The target was a Halomonadaceae N-acetyltransferase, the enzyme that acetylates the N-terminal alanine of ribosomal protein bS18. Its site comprised strands bearing both charged residues and leucines, together with neighbouring loops.

Target sequence: MTEAQRLALQALNGRYLAELAALERLGQRYPWSEGQLAKALDDADTNVWGALAGEGYVLGFAVLCRLPFDAELQAITVAPAARRQGIAGALLVRLEQQARAWGSERLLLEVRESNTAAIALYRGHGFVEDGRRRGYYPALAGQREDALLMSRPLI

Starting binder, a nanobody: EVQLLESGGGLVQPGGSLRLSCAASGFTFDDPAMSWVRQAPGKGPEWVSGIELDSGNIYYADSVKGRFTISRDNSKNTLYLQMNSLRAEDTAVYYCARGRSVDGPYKIRIKYRGQGTLVTVSS

All structures and binding outcomes here were computed, and none was checked by experiment. Numbering is sequential along each chain, without an antibody scheme.

At the start, the binder's framework residues Val37, Pro45, Tyr95 and Arg113 surrounded target Phe69, while the binder's CDR3 loop supplied most other contacts.

The first variant changed binder arginine 100 to histidine, aspartate 103 to phenylalanine and tyrosine 112 to threonine, all in CDR3. Arg100 had formed salt bridges with target Glu72 and Glu110, close to the like-charged Arg133; the other two had only grazed the target. The binder bearing these mutations was predicted to engage less tightly than the starting design. No reliable pose emerged, so the cause remained unclear.

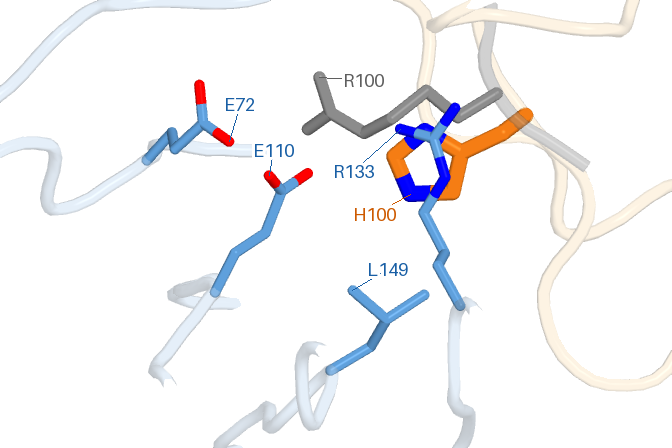
Arginine 100 to histidine near target Glu72, Glu110 and Arg133, with the old side chain gray, the new one orange and target residues blue. Each close-up shows one of several predicted models, with close polar atoms joined by dashes; the description keeps to bonds found in a majority of the models.

Next came binder arginine 109 to tyrosine. This CDR3 arginine had lain against target Leu108 and Leu149, paired with Asp130 and hydrogen-bonded to the backbone of Leu109 and Met150. The model said the mutation greatly weakened the interface. It could not place the binder confidently, suggesting that tyrosine could not replace those contacts in this background.

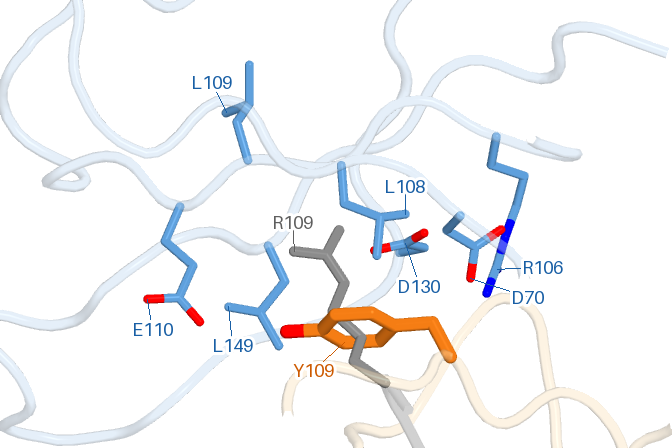
Arginine 109 to tyrosine near target Leu108, Asp130 and Leu149.

Another variant changed binder arginine 100 to phenylalanine, tyrosine 106 to methionine and lysine 111 to phenylalanine. Within CDR3, Arg100 had paired with the target's glutamates, Tyr106 had brushed target Arg106, and Lys111 had rested on target Leu67. Together, the mutations weakened predicted binding severely. The pose was uncertain; removing both positive charges near the glutamates may have been too costly.

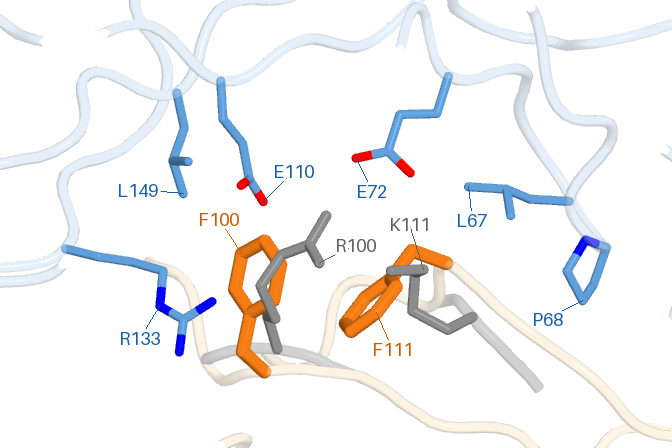
Arginine 100 and lysine 111, each to phenylalanine, near target Leu67, Glu72 and Glu110.

Binder aspartate 30 to glutamate was then combined with arginine 100 to leucine and lysine 111 to tryptophan. Asp30, in CDR1, had skimmed target Arg133, while the other two had met the glutamates and Leu67, respectively. This binder was expected to engage far less tightly than the running best, still the starting design. It lacked a dependable pose, and again two positive charges had gone together.

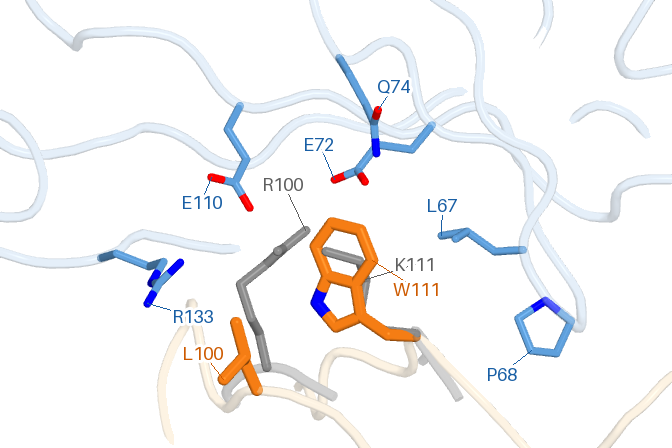
Lysine 111 to tryptophan and arginine 100 to leucine, overlaid on the earlier pose near target Leu67, Glu72 and Glu110.

The following variant changed binder alanine 33 to leucine, arginine 100 to phenylalanine and arginine 109 to tyrosine. Ala33, in CDR1, had made no steady contact; the arginines had paired with target Glu72, Glu110 and Asp130. The model said the combination strengthened the interface, and it became the running best.

Phe100 lay against target Arg133 and Leu149, plausibly replacing charge repulsion with aromatic packing. Tyr109 met target Leu108 and hydrogen-bonded to Asp130, while Leu33 made no lasting contact. Elsewhere, binder Lys107 gained a salt bridge to Asp130, and binder Arg113 lost contact with Phe69. Mutations seen in poorer variants had thus succeeded in different company.

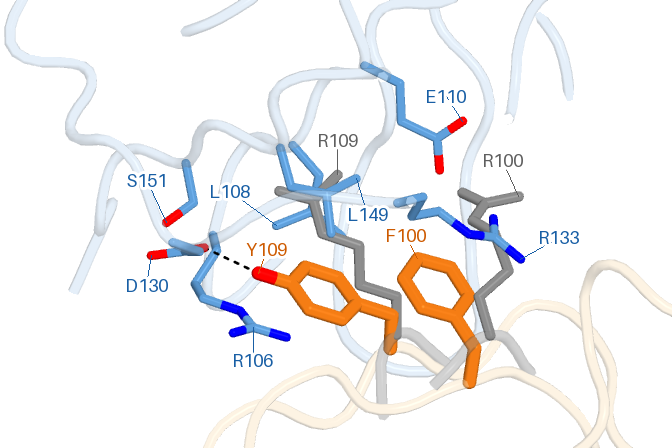
Arginine 109 to tyrosine and arginine 100 to phenylalanine near target Leu108, Asp130, Arg133 and Leu149.

On this new background came binder aspartate 30 to tyrosine, lysine 107 to glutamate and lysine 111 to serine. Asp30's backbone had hydrogen-bonded to target Arg133, Lys107 had paired with Asp130, and Lys111 by now reached Glu72 as well as Leu67. These mutations sharply weakened predicted binding. No trustworthy pose resulted, perhaps because two salt bridges were removed and an acid was introduced near Asp130.

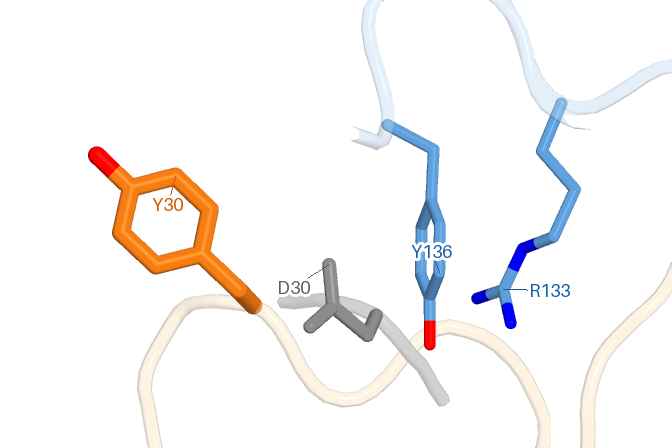
Aspartate 30 to tyrosine, overlaid on the earlier pose near target Arg133 and Tyr136.

The next variant changed binder aspartate 30 to arginine, tyrosine 109 to alanine and isoleucine 110 to arginine. Asp30 had contacted target Arg133, Tyr109 had met Leu108 and Asp130, and Ile110 had covered Pro68 and Phe69. The resulting binder was predicted to engage far less tightly than the running best. Its placement was unresolved, with lost nonpolar packing a plausible cause.

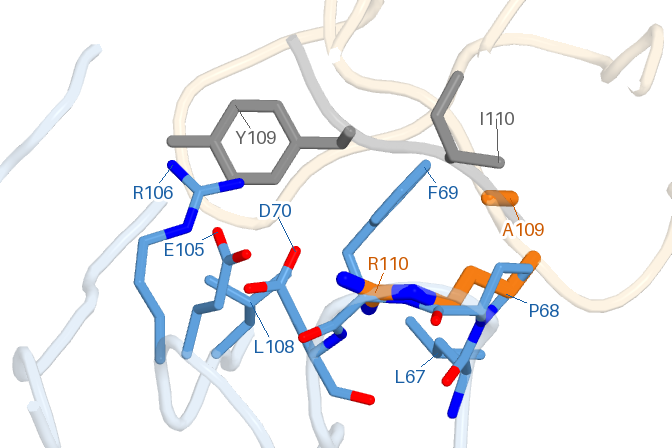
Isoleucine 110 to arginine and tyrosine 109 to alanine, overlaid on the earlier pose near target Pro68, Phe69 and Leu108.

Binder valine 102 to threonine, lysine 107 to tyrosine and tyrosine 109 to arginine were tested together. Val102 had touched target Leu149, and the other two had shared Asp130. According to the model, the interface weakened. Thr102 still touched Leu149 and Arg109 recovered its original contacts, but Tyr107 met Asp130 without a salt bridge. That lost charge, or threonine's polarity beside a leucine, may have contributed.

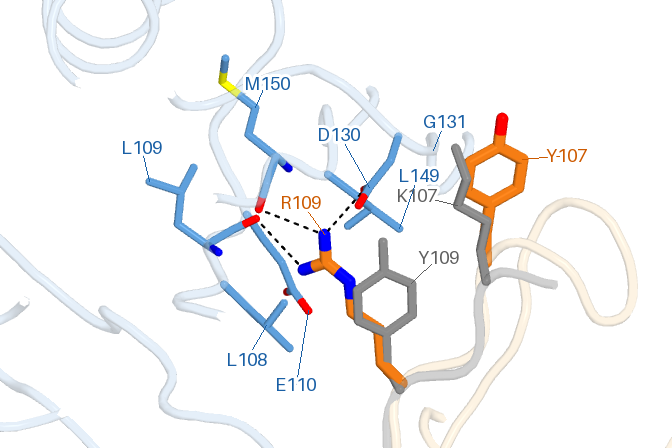
Tyrosine 109 to arginine and lysine 107 to tyrosine near target Leu108, Asp130 and Leu149.

A single reversion, binder phenylalanine 100 to arginine, replaced the ring lying on target Arg133 and Leu149. It greatly weakened predicted binding. No convincing pose remained. Phe100 therefore mattered in this background, probably because it could sit beside Arg133 without repelling it.

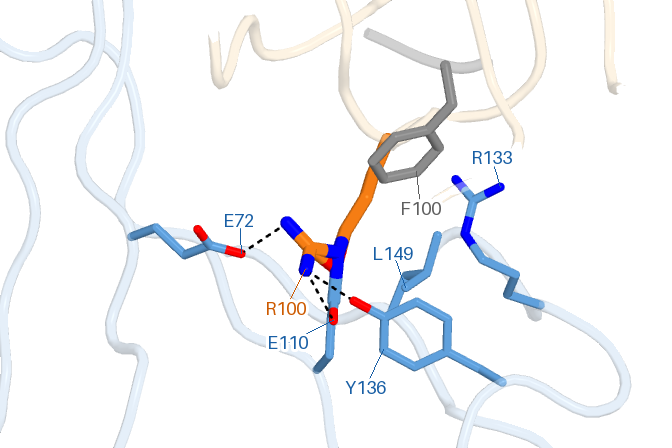
Phenylalanine 100 to arginine near target Glu110, Arg133 and Leu149.

Then came binder aspartate 31 to glycine, phenylalanine 100 to isoleucine and lysine 111 to aspartate. Asp31 had lacked a steady partner, Phe100 had met target Arg133 and Leu149, and Lys111 had met Leu67 and Glu72. The binder bearing all three was expected to hold far less tightly than the running best. Its pose was unreliable; an acid near Glu72 and the missing ring were both possible causes.

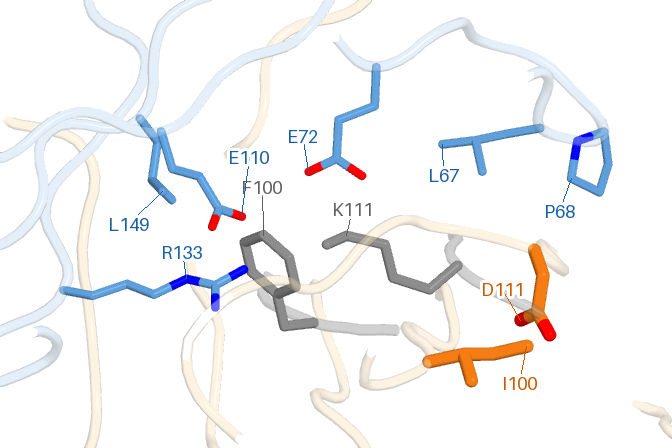
Lysine 111 to aspartate and phenylalanine 100 to isoleucine near target Glu72, Arg133 and Leu149.

Another combination changed binder phenylalanine 100 to arginine, valine 102 to tryptophan and tyrosine 109 to histidine. Between them, the old residues had covered target Arg133, Leu149, Leu108 and Asp130. The model indicated a much weaker interface. It gave no clear pose, and since Arg100 alone had already been damaging, little could be learned about the other mutations.

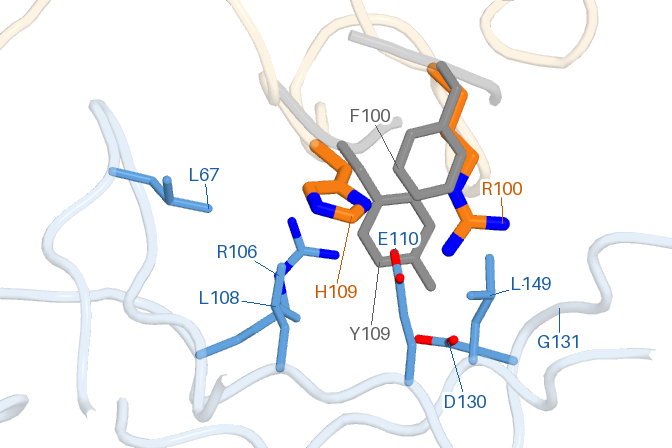
Tyrosine 109 to histidine and phenylalanine 100 to arginine near target Leu108, Asp130 and Leu149.

Binder aspartate 31 to leucine altered a CDR1 residue with no steady target contact. It greatly improved predicted binding and was carried into the running best. Leu31 made no steady contact either, although binder Arg113 regained target Phe69. The contacts did not explain so large a gain; an indirect effect on loop shape or charge was possible.

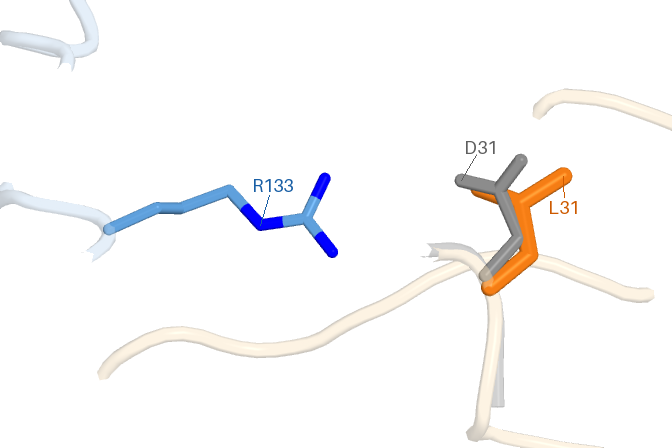
Aspartate 31 to leucine, shown with target Arg133.

Binder phenylalanine 100 to glutamine then replaced the ring against target Arg133 and Leu149. This variant was predicted to engage less tightly than the running best. Gln100 hydrogen-bonded to target Glu110 and Arg133, and binder Tyr109 gained contact with target Arg106, but binder Asp30 lost its backbone bond to Arg133. The new polar contacts apparently did not repay the lost packing.

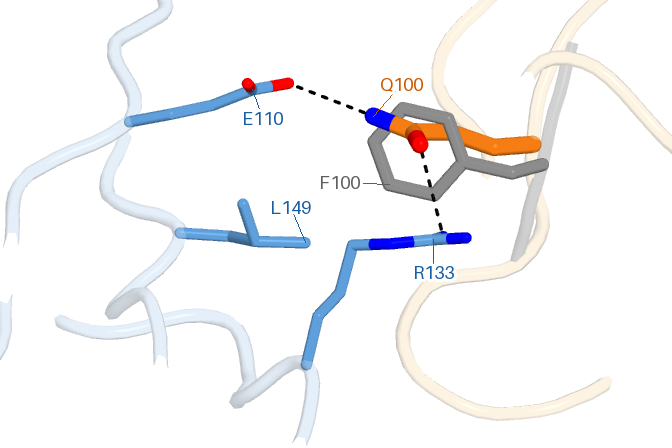
Phenylalanine 100 to glutamine near target Glu110, Arg133 and Leu149.

Next was binder lysine 111 to valine. In the running best, this lysine lay along target Leu67 and paired with both Glu72 and Glu110. The model said the mutation severely weakened the interface. No settled pose was found, presumably because a short, neutral side chain could not engage the glutamates.

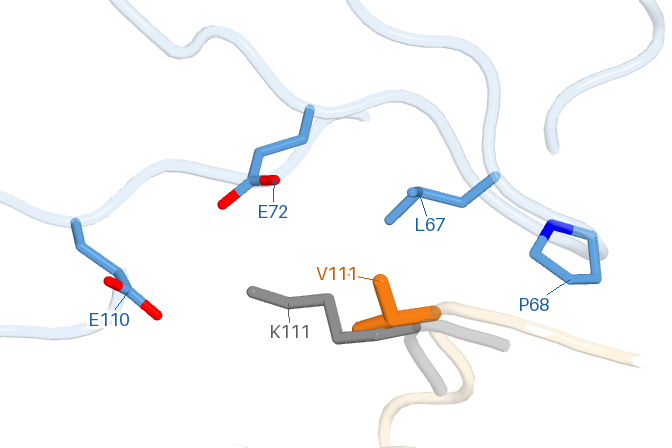
Lysine 111 to valine near target Leu67, Glu72 and Glu110.

Binder lysine 111 to aspartate changed the same partner of target Leu67, Glu72 and Glu110. It weakened predicted binding by a wide margin. Asp111 only grazed Leu67 and Pro68 and formed no salt bridge, consistent with this acidic patch needing a positive partner.

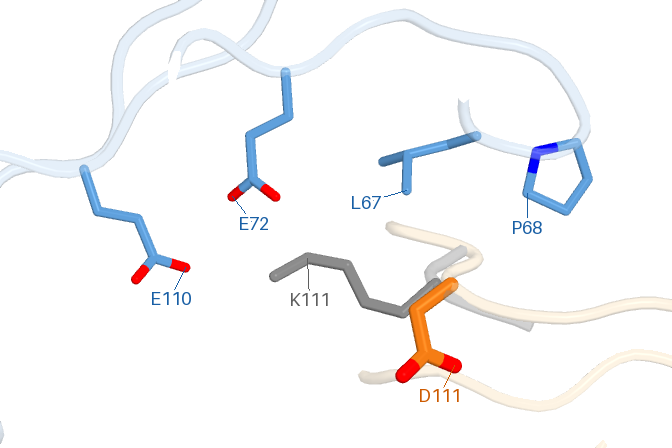
Lysine 111 to aspartate near target Leu67, Pro68, Glu72 and Glu110.

Binder tyrosine 109 to arginine was tested alone, replacing the ring that met target Leu108 and Asp130. This binder was predicted to engage about as tightly as the running best, which was retained. Arg109 contacted target Leu108 and Leu149, bonded to the backbone of Leu109 and Met150, and paired with Asp130, while binder Lys107 lost its own bridge to Asp130. Gains and losses seemingly cancelled.

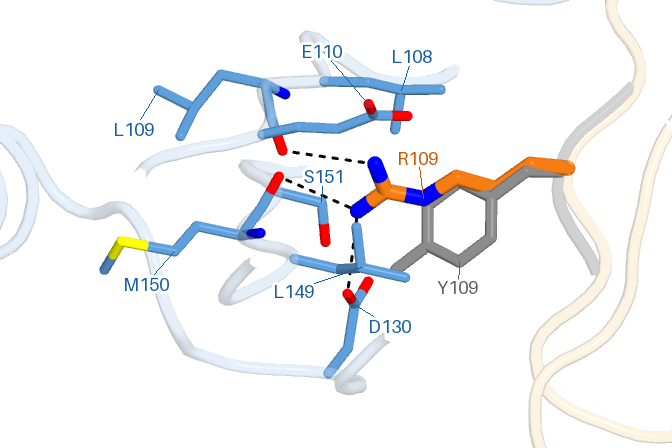
Tyrosine 109 to arginine near target Leu108, Leu109, Asp130 and Met150.

Binder aspartate 30 to glycine changed a residue whose backbone had bonded to target Arg133. The model said the interface stayed about as strong, and the mutation was not kept. Gly30 made the same bond, which suggested that the aspartate side chain contributed little.

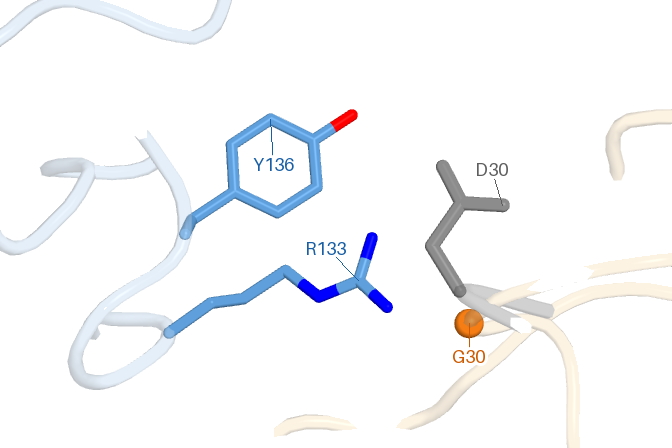
Aspartate 30 to glycine near target Arg133 and Tyr136.

The best design overall carried aspartate 31 to leucine, alanine 33 to leucine, arginine 100 to phenylalanine and arginine 109 to tyrosine. Its interface was confidently modelled, and its predicted binding was far better than at the start.

Final sequence: EVQLLESGGGLVQPGGSLRLSCAASGFTFDLPLMSWVRQAPGKGPEWVSGIELDSGNIYYADSVKGRFTISRDNSKNTLYLQMNSLRAEDTAVYYCARGFSVDGPYKIYIKYRGQGTLVTVSS

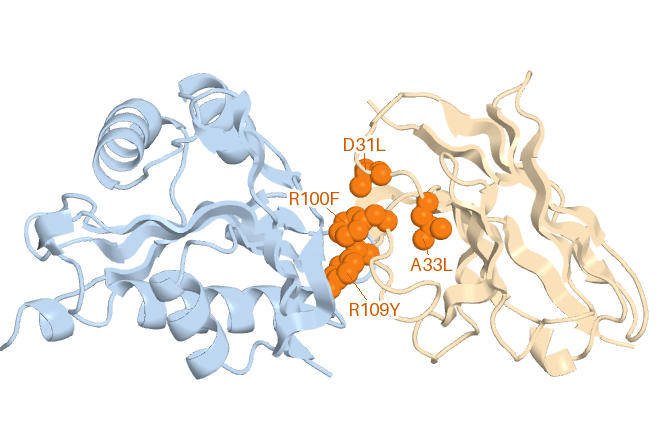
The final complex, with the target pale blue, the binder pale orange and side chains that differ from the start as orange spheres.

Taken together, the predictions favored a CDR3 that combined nonpolar packing with well-placed positive charge. Binder position 111 called for a long, positive side chain reaching target Glu72 and Glu110, whereas position 100 did best with phenylalanine against Arg133 and Leu149. Once Phe100 and both CDR1 leucines were present, position 109 accepted tyrosine or arginine, each meeting target Leu108 and Asp130. Binder Lys107 paired with Asp130, Val102 covered Leu149, and Ile110 joined the framework around Phe69, though none of these was tested alone. Leucine was strongly preferred to aspartate at binder position 31 despite making no steady contact. The changes to avoid, by these predictions, were a neutral or acidic residue at 111 and the exchange of Phe100 for arginine or glutamine.